Scientist: What catches my eye on this target, the anti-sigma F factor from Bacillota, is an arginine: several acidic residues of the starting binder crowd around that one positive charge. Here are the two chains.
Target: MDYTYQGSICSDLGLVKNFVENILERLDKVIDDKDAIFEIKLIINELIINSIFHGNKYIESKKVQLGIELKNNKLVIYVKDEGTGIHYDFESYNPMELKCRGRGLVLVEGLSDELILDRNTVTAVKYLS
Starting binder: PDEWDEEDEEFEELARELKEDMQERRGGRGGLSDEALEVIEELLEFRFEERAKDVDNEDYYEFLRDLYKDQFEDVLERMKRR

In silico complex, binder last:
């Protein structure tokens, strides 16, 4: 089953719930595994919240972009923000950058099969049965 | 070591525990174990409390709380079915 979604929201916590609910409604039509849907919801929420707090510093004009690709039971979820690790911490070497994980990504790493960190993009890969 | 390292060590332990549970369950299991759900709940609580410290706006605090409460309720609902 193939599925593709791309969308964005402002870095506004008040918009996140409805944005995620709309995405999950679409995914529920193509993914029958309810345990997977539960886990995907947790992943998407943490990715978006992490981008708002970490990358965009909840500056409402900054966007969070979300992409979802499902092909051959391989689900790829990526989130891209307008922040940079370099820009937000000029004077110190934040251990969070050196770990490549950050606190917002601990849950995502545990629930996904692969987690890829590349500048302001976080990609989670989850293989569905 | 500074305070970041200590908190990061606690998060890393929880993440390791979750990954181990998920790997044991992934090979044909019907979902997350009760132990994994408990770890997820602890991680969610920890994440909420940490992020709440960075929010000094009451509306943003309520939005953040509602987002995490929704996820807490999802976890609790799955625990009840076990």
């Amino acid at each position: 089953m193939d599925y593709t979604y791309q969308g964005s929201i402002c870095s506004d916590l008040g918009l996140v719930k409805n944005f995620v609910e709309n995405i999950l409604e679409r995914l529920d039509k193509v993914i029958d595994d309810k345990d997977a849907i539960f886990e995907i919801k947790l992943i998407i929420n943490e990715l978006i919240i992490n981008s708002i707090f970490h990358g965009n510093k909840y500056i409402e004009s900054k966007k969070v972009q979300l992409g979802i690709e499902l092909k051959n039971n391989k689900l790829v979820i990526y989130v891209k923000d307008e922040g940079t690790g370099i820009h937000y911490d000029f004077e110190s070497y934040n251990p969070m950058e050196l770990k490549c994980r950050g606190r917002g990504l601990v849950l995502v790493e545990g629930l996904s099969d692969e987690l890829i960190l590349d500048r302001n993009t976080v990609t989670a890969v989850k293989y569905l049965s | 070591p500074d305070e970041w390292d200590e908190e990061d060590e606690e998060f890393e332990e929880l993440a390791r525990e979750l990954k181990e549970d998920m790997q044991e369950r992934r090979g044909g299991r019907g979902g997350l174990s009760d132990e994994a759900l408990e770890v997820i709940e602890e991680l969610l609580e920890f994440r909420f409390e940490e992020r709440a410290k960075d929010v000094d706006n009451e509306d943003y605090y309520e939005f953040l709380r509602d987002l995490y409460k929704d996820q807490f309720e999802d976890v609790l609902e799955r625990m009840k079915r076990r």

Colleague: That is the target's Arg103. In the starting model, Glu7, Asp8 and Glu50 of the binder all form salt bridges with it. Beside it runs a greasy stretch, the target's Val106, Leu107 and Leu111, met by the binder's Phe11, Ala15, Leu18 and Leu43. Further off, the binder's third helix covers the target's Leu13, Phe38 and Ile49. Structures and binding effects here are all computed estimates, and no experiment has tested them.

Scientist: The first step puts I40V and D54P into the binder's second helix. Ile40 packs on the target's Leu42 and Leu107; Asp54 packs on Phe53, and its backbone hydrogen-bonds to Tyr58. Is the binder predicted to bind better with this pair?

Colleague: No, much worse, by the prediction. The model finds no trustworthy placement for the variant, so there are no new contacts to read. Proline fits poorly inside a helix, which may contribute, but the pair can't be split. The starting design stays the current lead.

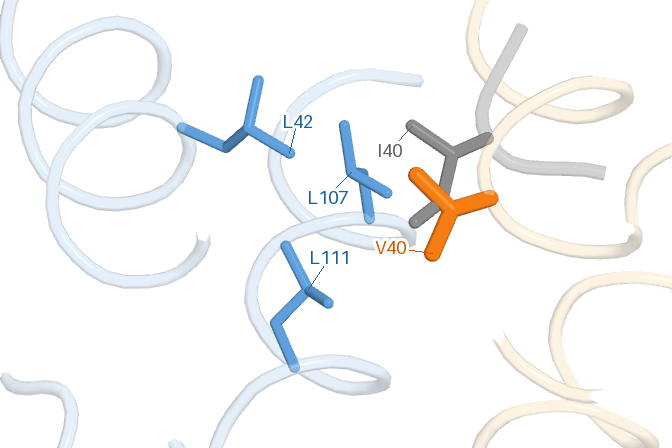
Close-up of I40V with the target's Leu42, Leu107 and Leu111; the old side chain is gray, the new one orange and the target's residues blue. Each close-up shows one of several predicted models, with close polar atoms joined by dashes; the text follows the consensus of the predictions, so the two can differ.

Scientist: Next, E7A in the first helix and Q71H in the third. Glu7 has its salt bridge with Arg103; Gln71 packs on the target's Leu42 and Asn45. Do these substitutions hurt the predicted binding?

Colleague: No, predicted binding is essentially unchanged, so the lead stays as it was. Ala7 makes no lasting contact, while His71 keeps Leu42 and Asn45 and adds Lys41. Asp8 and Glu50 still offer Arg103 negative charge, which may be why losing Glu7 costs little.

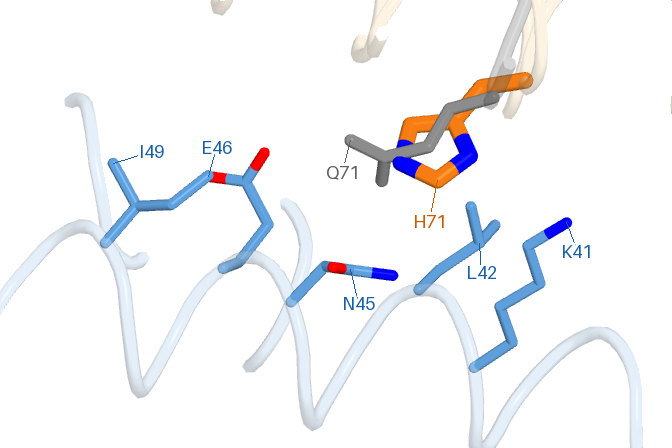
Close-up of Q71H with the target's Lys41, Leu42, Asn45, Glu46 and Ile49.

Scientist: Then L67Y and D74H, both in the third helix. Leu67 packs on the target's Val16, Lys17 and Ile49; Asp74 packs on Phe38 and forms a salt bridge with Lys41. Does this variant gain or lose predicted affinity against the current lead?

Colleague: It loses predicted affinity, by a large margin, and is dropped. Tyr67 holds Ile49 and picks up Asn45, but gives up Val16 and Lys17. His74 still packs on Phe38, with a hydrogen bond to Lys41 in place of the salt bridge. A bulkier, more polar side chain probably suits Leu67's spot less well, though D74H may share the blame.

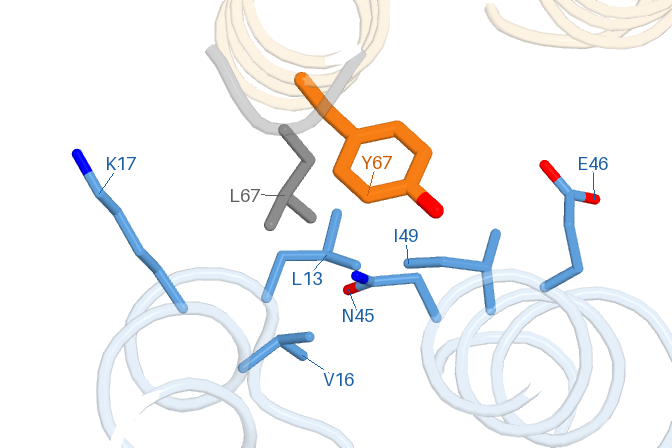
Close-up of L67Y with the target's Leu13, Val16, Lys17, Asn45, Glu46 and Ile49.

Scientist: I'm wondering about L43A in the second helix with Y60E in the third. Leu43 packs on the target's Val106 and Leu107. The binder's Tyr60 packs on Leu13 and Tyr58 and hydrogen-bonds to the target's own Glu60. Is this a weaker binder, by the prediction?

Colleague: Not weaker, just equivalent in the prediction; the lead doesn't change. Ala43 keeps Leu107 but loses Val106, and the binder's new Glu60 only grazes Leu13. Contact is clearly lost, and the model doesn't show what makes up for it.

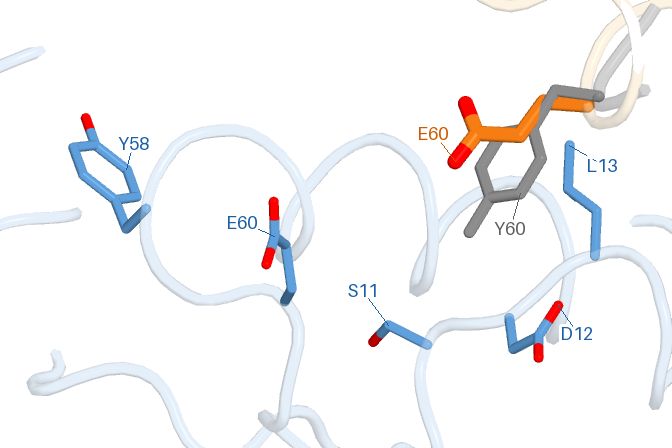
Close-up of Y60E with the target's Ser11, Asp12, Leu13, Tyr58 and Glu60.

Scientist: R51Q and F63V come next. Arg51, in the second helix, packs on the target's Ile49, Asn50 and Phe53; Phe63, in the third, packs on Leu13 and Gly14. True or false: the binder is now predicted to bind less well than the current lead?

Colleague: False; it is predicted to bind just as well, though no better, so neither substitution is kept. Gln51 retains only Phe53, and Val63 only Leu13. Each shorter side chain keeps part of the old contact, which may be enough to hold things level.

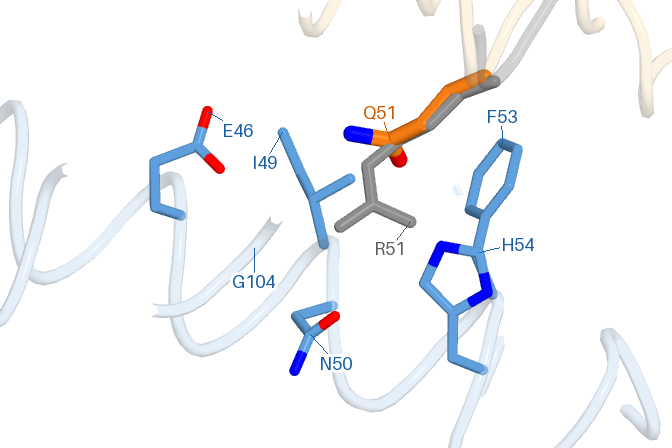
Close-up of R51Q with the target's Glu46, Ile49, Asn50, Phe53, His54 and Gly104.

Scientist: The following step returns to position 63 with F63K, alongside D8M in the first helix. Asp8 forms salt bridges with the target's Lys99 and Arg103; Phe63 still packs on Leu13 and Gly14. Is binding predicted to be better?

Colleague: Yes, better, in the prediction. Lys63 keeps Leu13 and Gly14 and adds a salt bridge with the target's Asp12, a sensible match of opposite charges. Met8 gives up both salt bridges and packs on Arg103 instead. Which substitution matters more is unknown. Both carry forward in the new current lead.

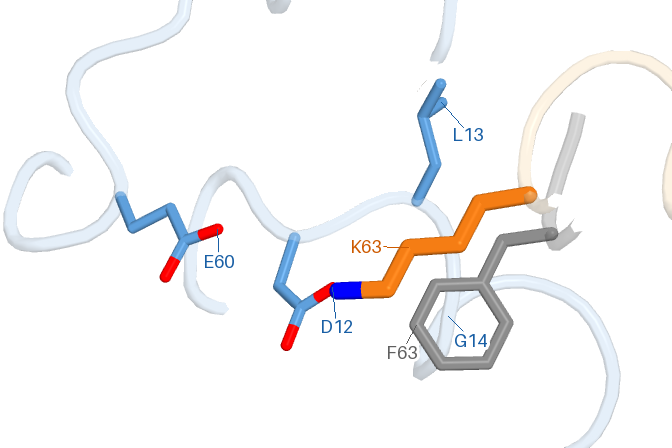
Close-up of F63K with the target's Asp12, Leu13, Gly14 and Glu60.

Scientist: On that lead, L32I and R51F. Leu32, in a loop, packs on the target's Asp35, Phe38 and Glu39, and its backbone hydrogen-bonds to Asp35. Arg51 now has a salt bridge with Glu46 and packs on Ile49 and Phe53. Does the pair hurt predicted binding?

Colleague: No, it helps, according to the prediction. Phe51 trades the salt bridge for packing on Ile49, Asn50 and Phe53, and an aromatic ring plausibly suits those greasy neighbors. Ile32 keeps its backbone hydrogen bond and its packing on Asp35 and Phe38, but leaves Glu39. The two aren't separated, and both join the current lead.

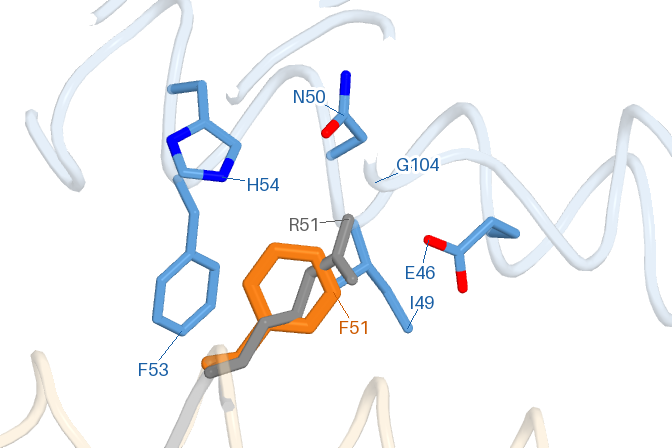
Close-up of R51F with the target's Glu46, Ile49, Asn50, Phe53, His54 and Gly104.

Scientist: Now G31S, in the loop, and V75T, in the third helix. Gly31 only grazes the target's Asp35, and Val75 packs on Phe38. Is predicted affinity gained or lost?

Colleague: Neither; predicted affinity is conserved, and the lead stands. Ser31 still only grazes Asp35, and Thr75 still packs on Phe38. Both are small changes that leave their own contacts alone, which probably explains the result.

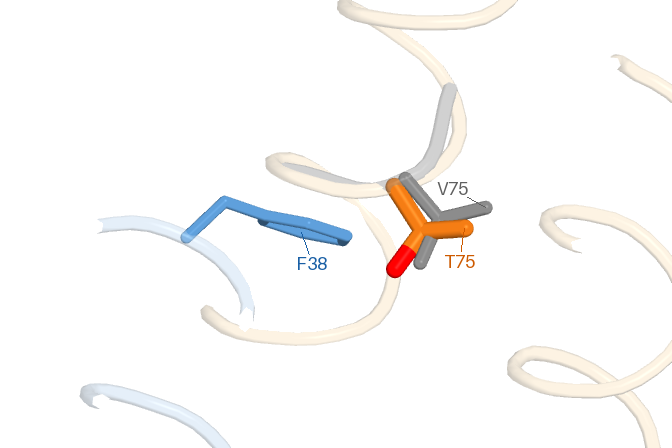
Close-up of V75T with the target's Phe38.

Scientist: Two first-helix substitutions follow, M8R and L18F. Met8 packs on the target's Arg103; Leu18 packs on Gly110 and Leu111. Does this make for a weaker binder, in the prediction?

Colleague: Yes, a much weaker binder, as predicted, so the lead is kept. Phe18 holds Gly110 and Leu111 and even adds Leu107, but Arg8 finds no lasting contact. The binder's Asp5 also loses its salt bridge and backbone hydrogen bond to Arg103. Arg8 brings positive charge towards Arg103, so repulsion is a likely factor, with L18F's share unknown.

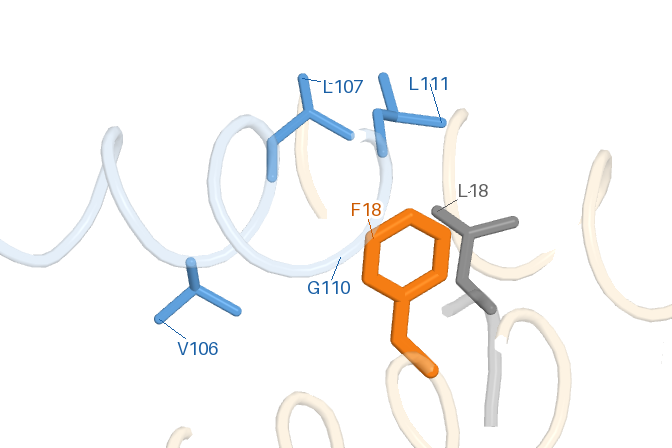
Close-up of L18F with the target's Val106, Leu107, Gly110 and Leu111.

Scientist: Position 8 again, this time M8W, together with L67Y. Met8 packs on Arg103, and Leu67 on the target's Leu13, Val16, Lys17 and Ile49. True or false: the binder is predicted to fall short of the current lead?

Colleague: True, it is predicted to bind less well, and the pair is set aside. Trp8 makes no lasting contact, and Asp5 again loses its hold on Arg103. Tyr67 keeps Leu13, Val16 and Ile49, loses Lys17 and gains hydrogen bonds to Asn45. Those apparently don't compensate, which again hints that leucine suits position 67 better, though L67Y has had a partner both times.

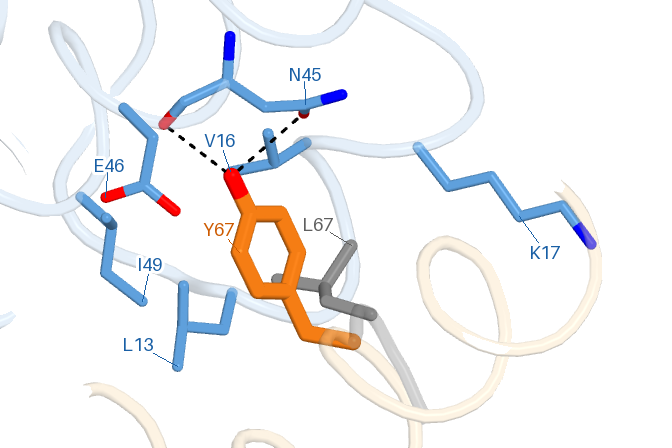
Close-up of L67Y with the target's Leu13, Val16, Lys17, Asn45, Glu46 and Ile49.

Scientist: F51Y and V75A, then. Phe51 packs on the target's Ile49, Asn50 and Phe53, and Val75 on Phe38. Is predicted binding better?

Colleague: No, about the same in the prediction, so Phe51 and Val75 stay. Tyr51 still packs on Ile49 and Phe53 and hydrogen-bonds to Glu46, while Ala75 still reaches Phe38. Keeping an aromatic ring at 51 may be what preserves the balance.

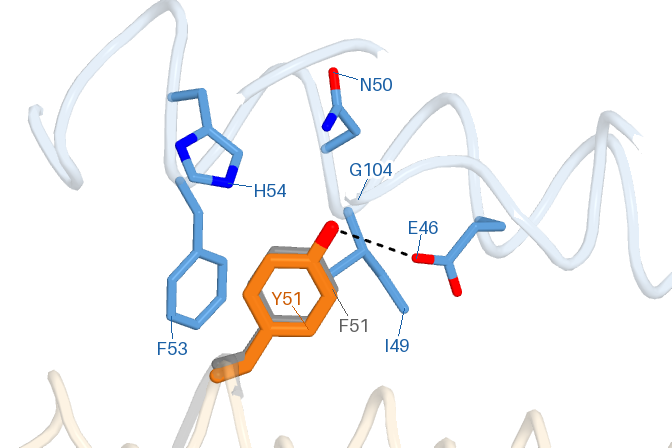
Close-up of F51Y with the target's Glu46, Ile49, Asn50, Phe53, His54 and Gly104.

Scientist: R25V, in the first helix, and Y68Q, in the third. Arg25 has a salt bridge with the target's Glu39; Tyr68 hydrogen-bonds to Glu46 and packs on Ile49. Do they hurt predicted binding?

Colleague: Yes, they hurt it badly, by the prediction, and neither is kept. Neither Val25 nor Gln68 makes a lasting contact. Valine has no charge to pair with Glu39, and glutamine has no ring to lay against Ile49; either loss could matter.

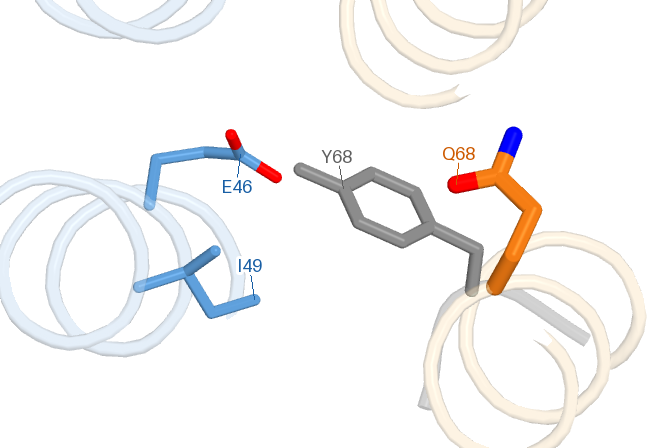
Close-up of Y68Q with the target's Glu46 and Ile49.

Scientist: Next, F51A with R78N in the third helix. Phe51 has its packing on Ile49, Asn50 and Phe53; Arg78 forms a salt bridge with the target's Asp35 and packs on Phe38. Gain or loss of predicted affinity?

Colleague: A large predicted loss, so the lead is unchanged. Neither Ala51 nor Asn78 keeps a lasting contact. Alanine is probably too small to replace the ring, and asparagine lacks the charge for Asp35, but their shares can't be divided.

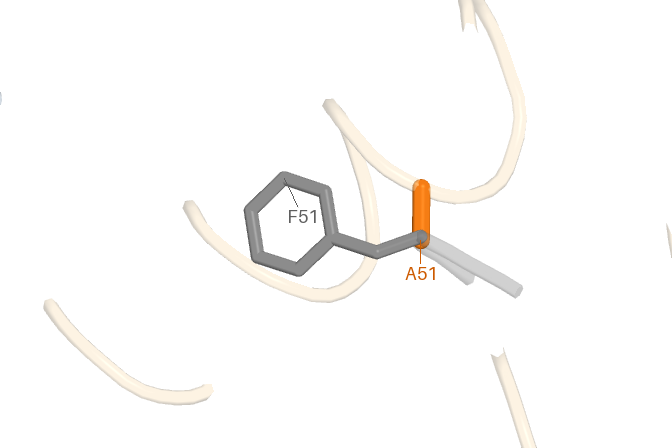
Close-up of F51A, with the old binder laid onto the new pose; no target residue is close enough to be drawn.

Scientist: Position 51 once more: F51P, with V55A in the loop that follows. Val55 packs on the target's Phe53 and Tyr58, and its backbone hydrogen-bonds to Tyr58. Is this a weaker binder, as predicted?

Colleague: Yes, far weaker in the prediction, and the lead holds. As with D54P, the model gives no trustworthy placement, so the new contacts are unknown. A proline within the second helix is again a plausible cause, though not an isolated one.

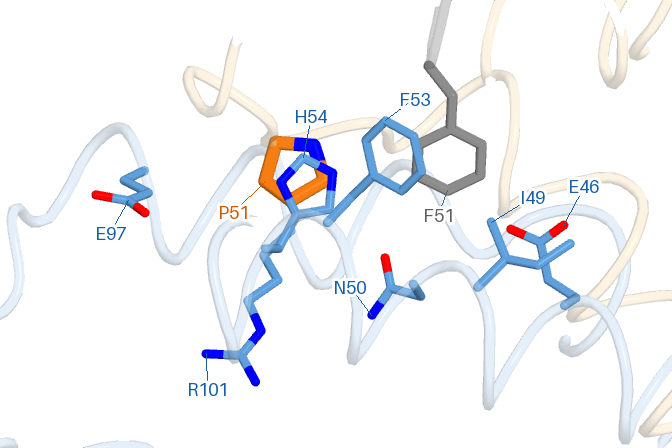
Close-up of F51P, with the variant laid onto the earlier design's pose and the target's Glu46, Ile49, Asn50, Phe53, His54, Glu97 and Arg101.

Scientist: R26D and L64F. Arg26, in a loop, has a salt bridge with the target's Asp113, hydrogen-bonds to the backbone of Tyr127, and packs on Tyr127 and Ser129. Leu64, in the third helix, packs on Leu13 and Phe53. True or false: predicted binding falls below the current lead?

Colleague: True, it falls far below in the prediction, and both are rejected. Asp26 makes no lasting contact, and Phe64 shifts to Ile49. Swapping positive for negative charge opposite Asp113 likely turns attraction into repulsion, although L64F may add to the loss.

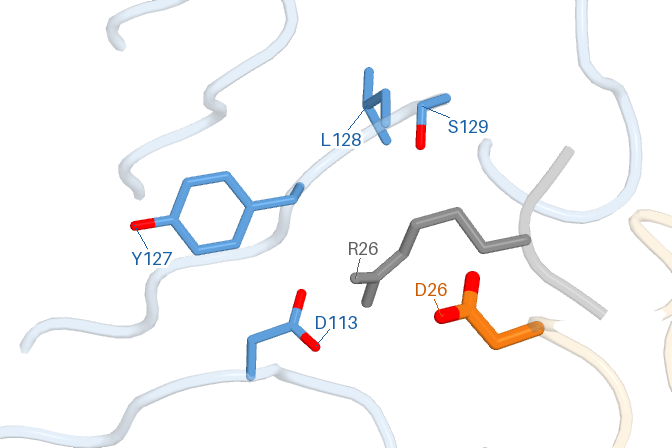
Close-up of R26D with the target's Asp113, Tyr127, Leu128 and Ser129.

Scientist: E12W, in the first helix, with Y68R. Glu12 packs on and forms a salt bridge with the target's Arg103; Tyr68 has its contacts with Glu46 and Ile49. Is predicted binding better?

Colleague: No, worse in the prediction, so the lead stays. Trp12 packs on Gly102, Val106 and Glu109, but Arg68 finds no lasting partner. Tryptophan can't replace Glu12's negative charge beside Arg103, which may count against it; Y68R is an equally open suspect.

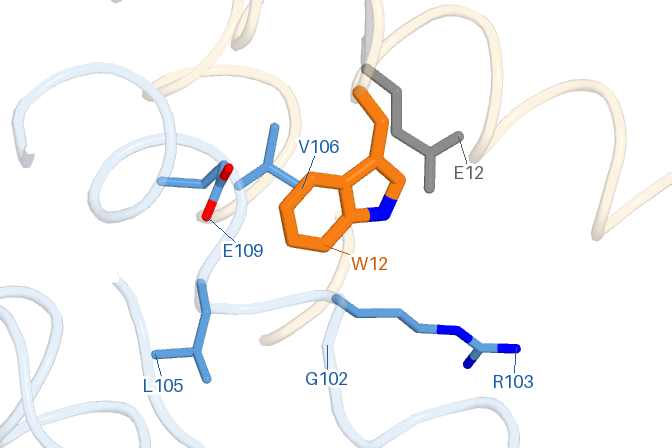
Close-up of E12W with the target's Gly102, Arg103, Leu105, Val106 and Glu109.

Scientist: And L18E with R25M, both in the first helix. Leu18 packs on Gly110 and Leu111; Arg25 has its salt bridge with Glu39. Do these hurt predicted binding?

Colleague: Yes, severely, by the prediction, and neither is adopted. Glu18 and Met25 both lack lasting contacts. A charged side chain is a poor match for Leu111, and methionine can't pair with Glu39, so both may contribute.

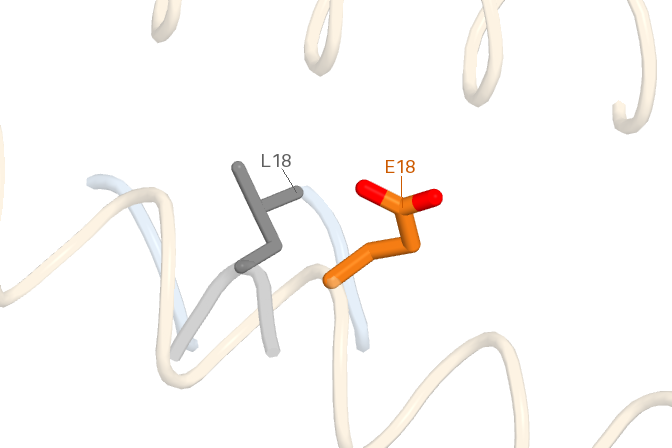
Close-up of L18E, with the old binder laid onto the new pose; no target residue is close enough to be drawn.

Scientist: Which design is the overall best, then?

Colleague: The one carrying D8M, F63K, L32I and R51F, predicted to bind far better than the start.
Final binder: PDEWDEEMEEFEELARELKEDMQERRGGRGGISDEALEVIEELLEFRFEEFAKDVDNEDYYEKLRDLYKDQFEDVLERMKRR

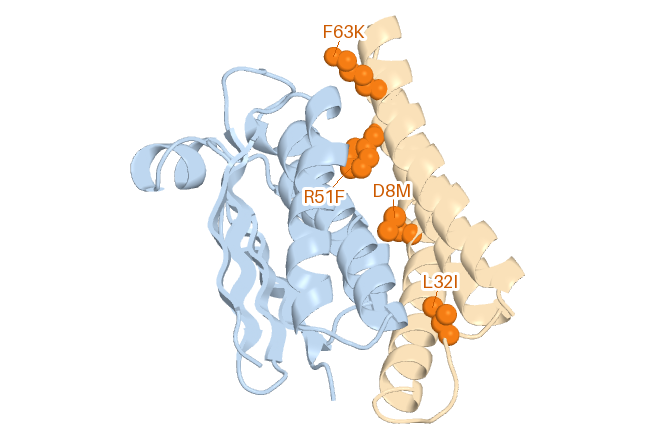
The whole final complex, with the target pale blue, the binder pale orange and the side chains that differ from the start as orange spheres.

Scientist: So what does this target want from a binder?

Colleague: Around the target's Arg103, the predictions favor acids at binder positions 5 and 12, with methionine at 8. Arginine or tryptophan at 8 appears only in losing pairs, while Glu7 looks dispensable. Along Val106, Leu107 and Leu111 they favor greasy side chains such as Phe11, Leu18 and Ile40. Leu43 can apparently shrink, but a charge at 18 is best avoided.

By the target's Ile49 and Phe53, position 51 favors an aromatic ring, Phe or Tyr; alanine and proline there came with large predicted losses. Leucine looks better than tyrosine at 67, and Tyr68 seems worth keeping. Phe38 wants greasy cover, though position 75 tolerates valine, threonine or alanine.

At the rim, match charges: Lys63 to Asp12, Arg25 to Glu39, Arg26 to Asp113, Arg78 to Asp35, and Asp74 to Lys41. Avoid like charges facing each other, and proline within the second helix. Since every step paired two substitutions, these are leanings of the predictions rather than proven rules for single residues.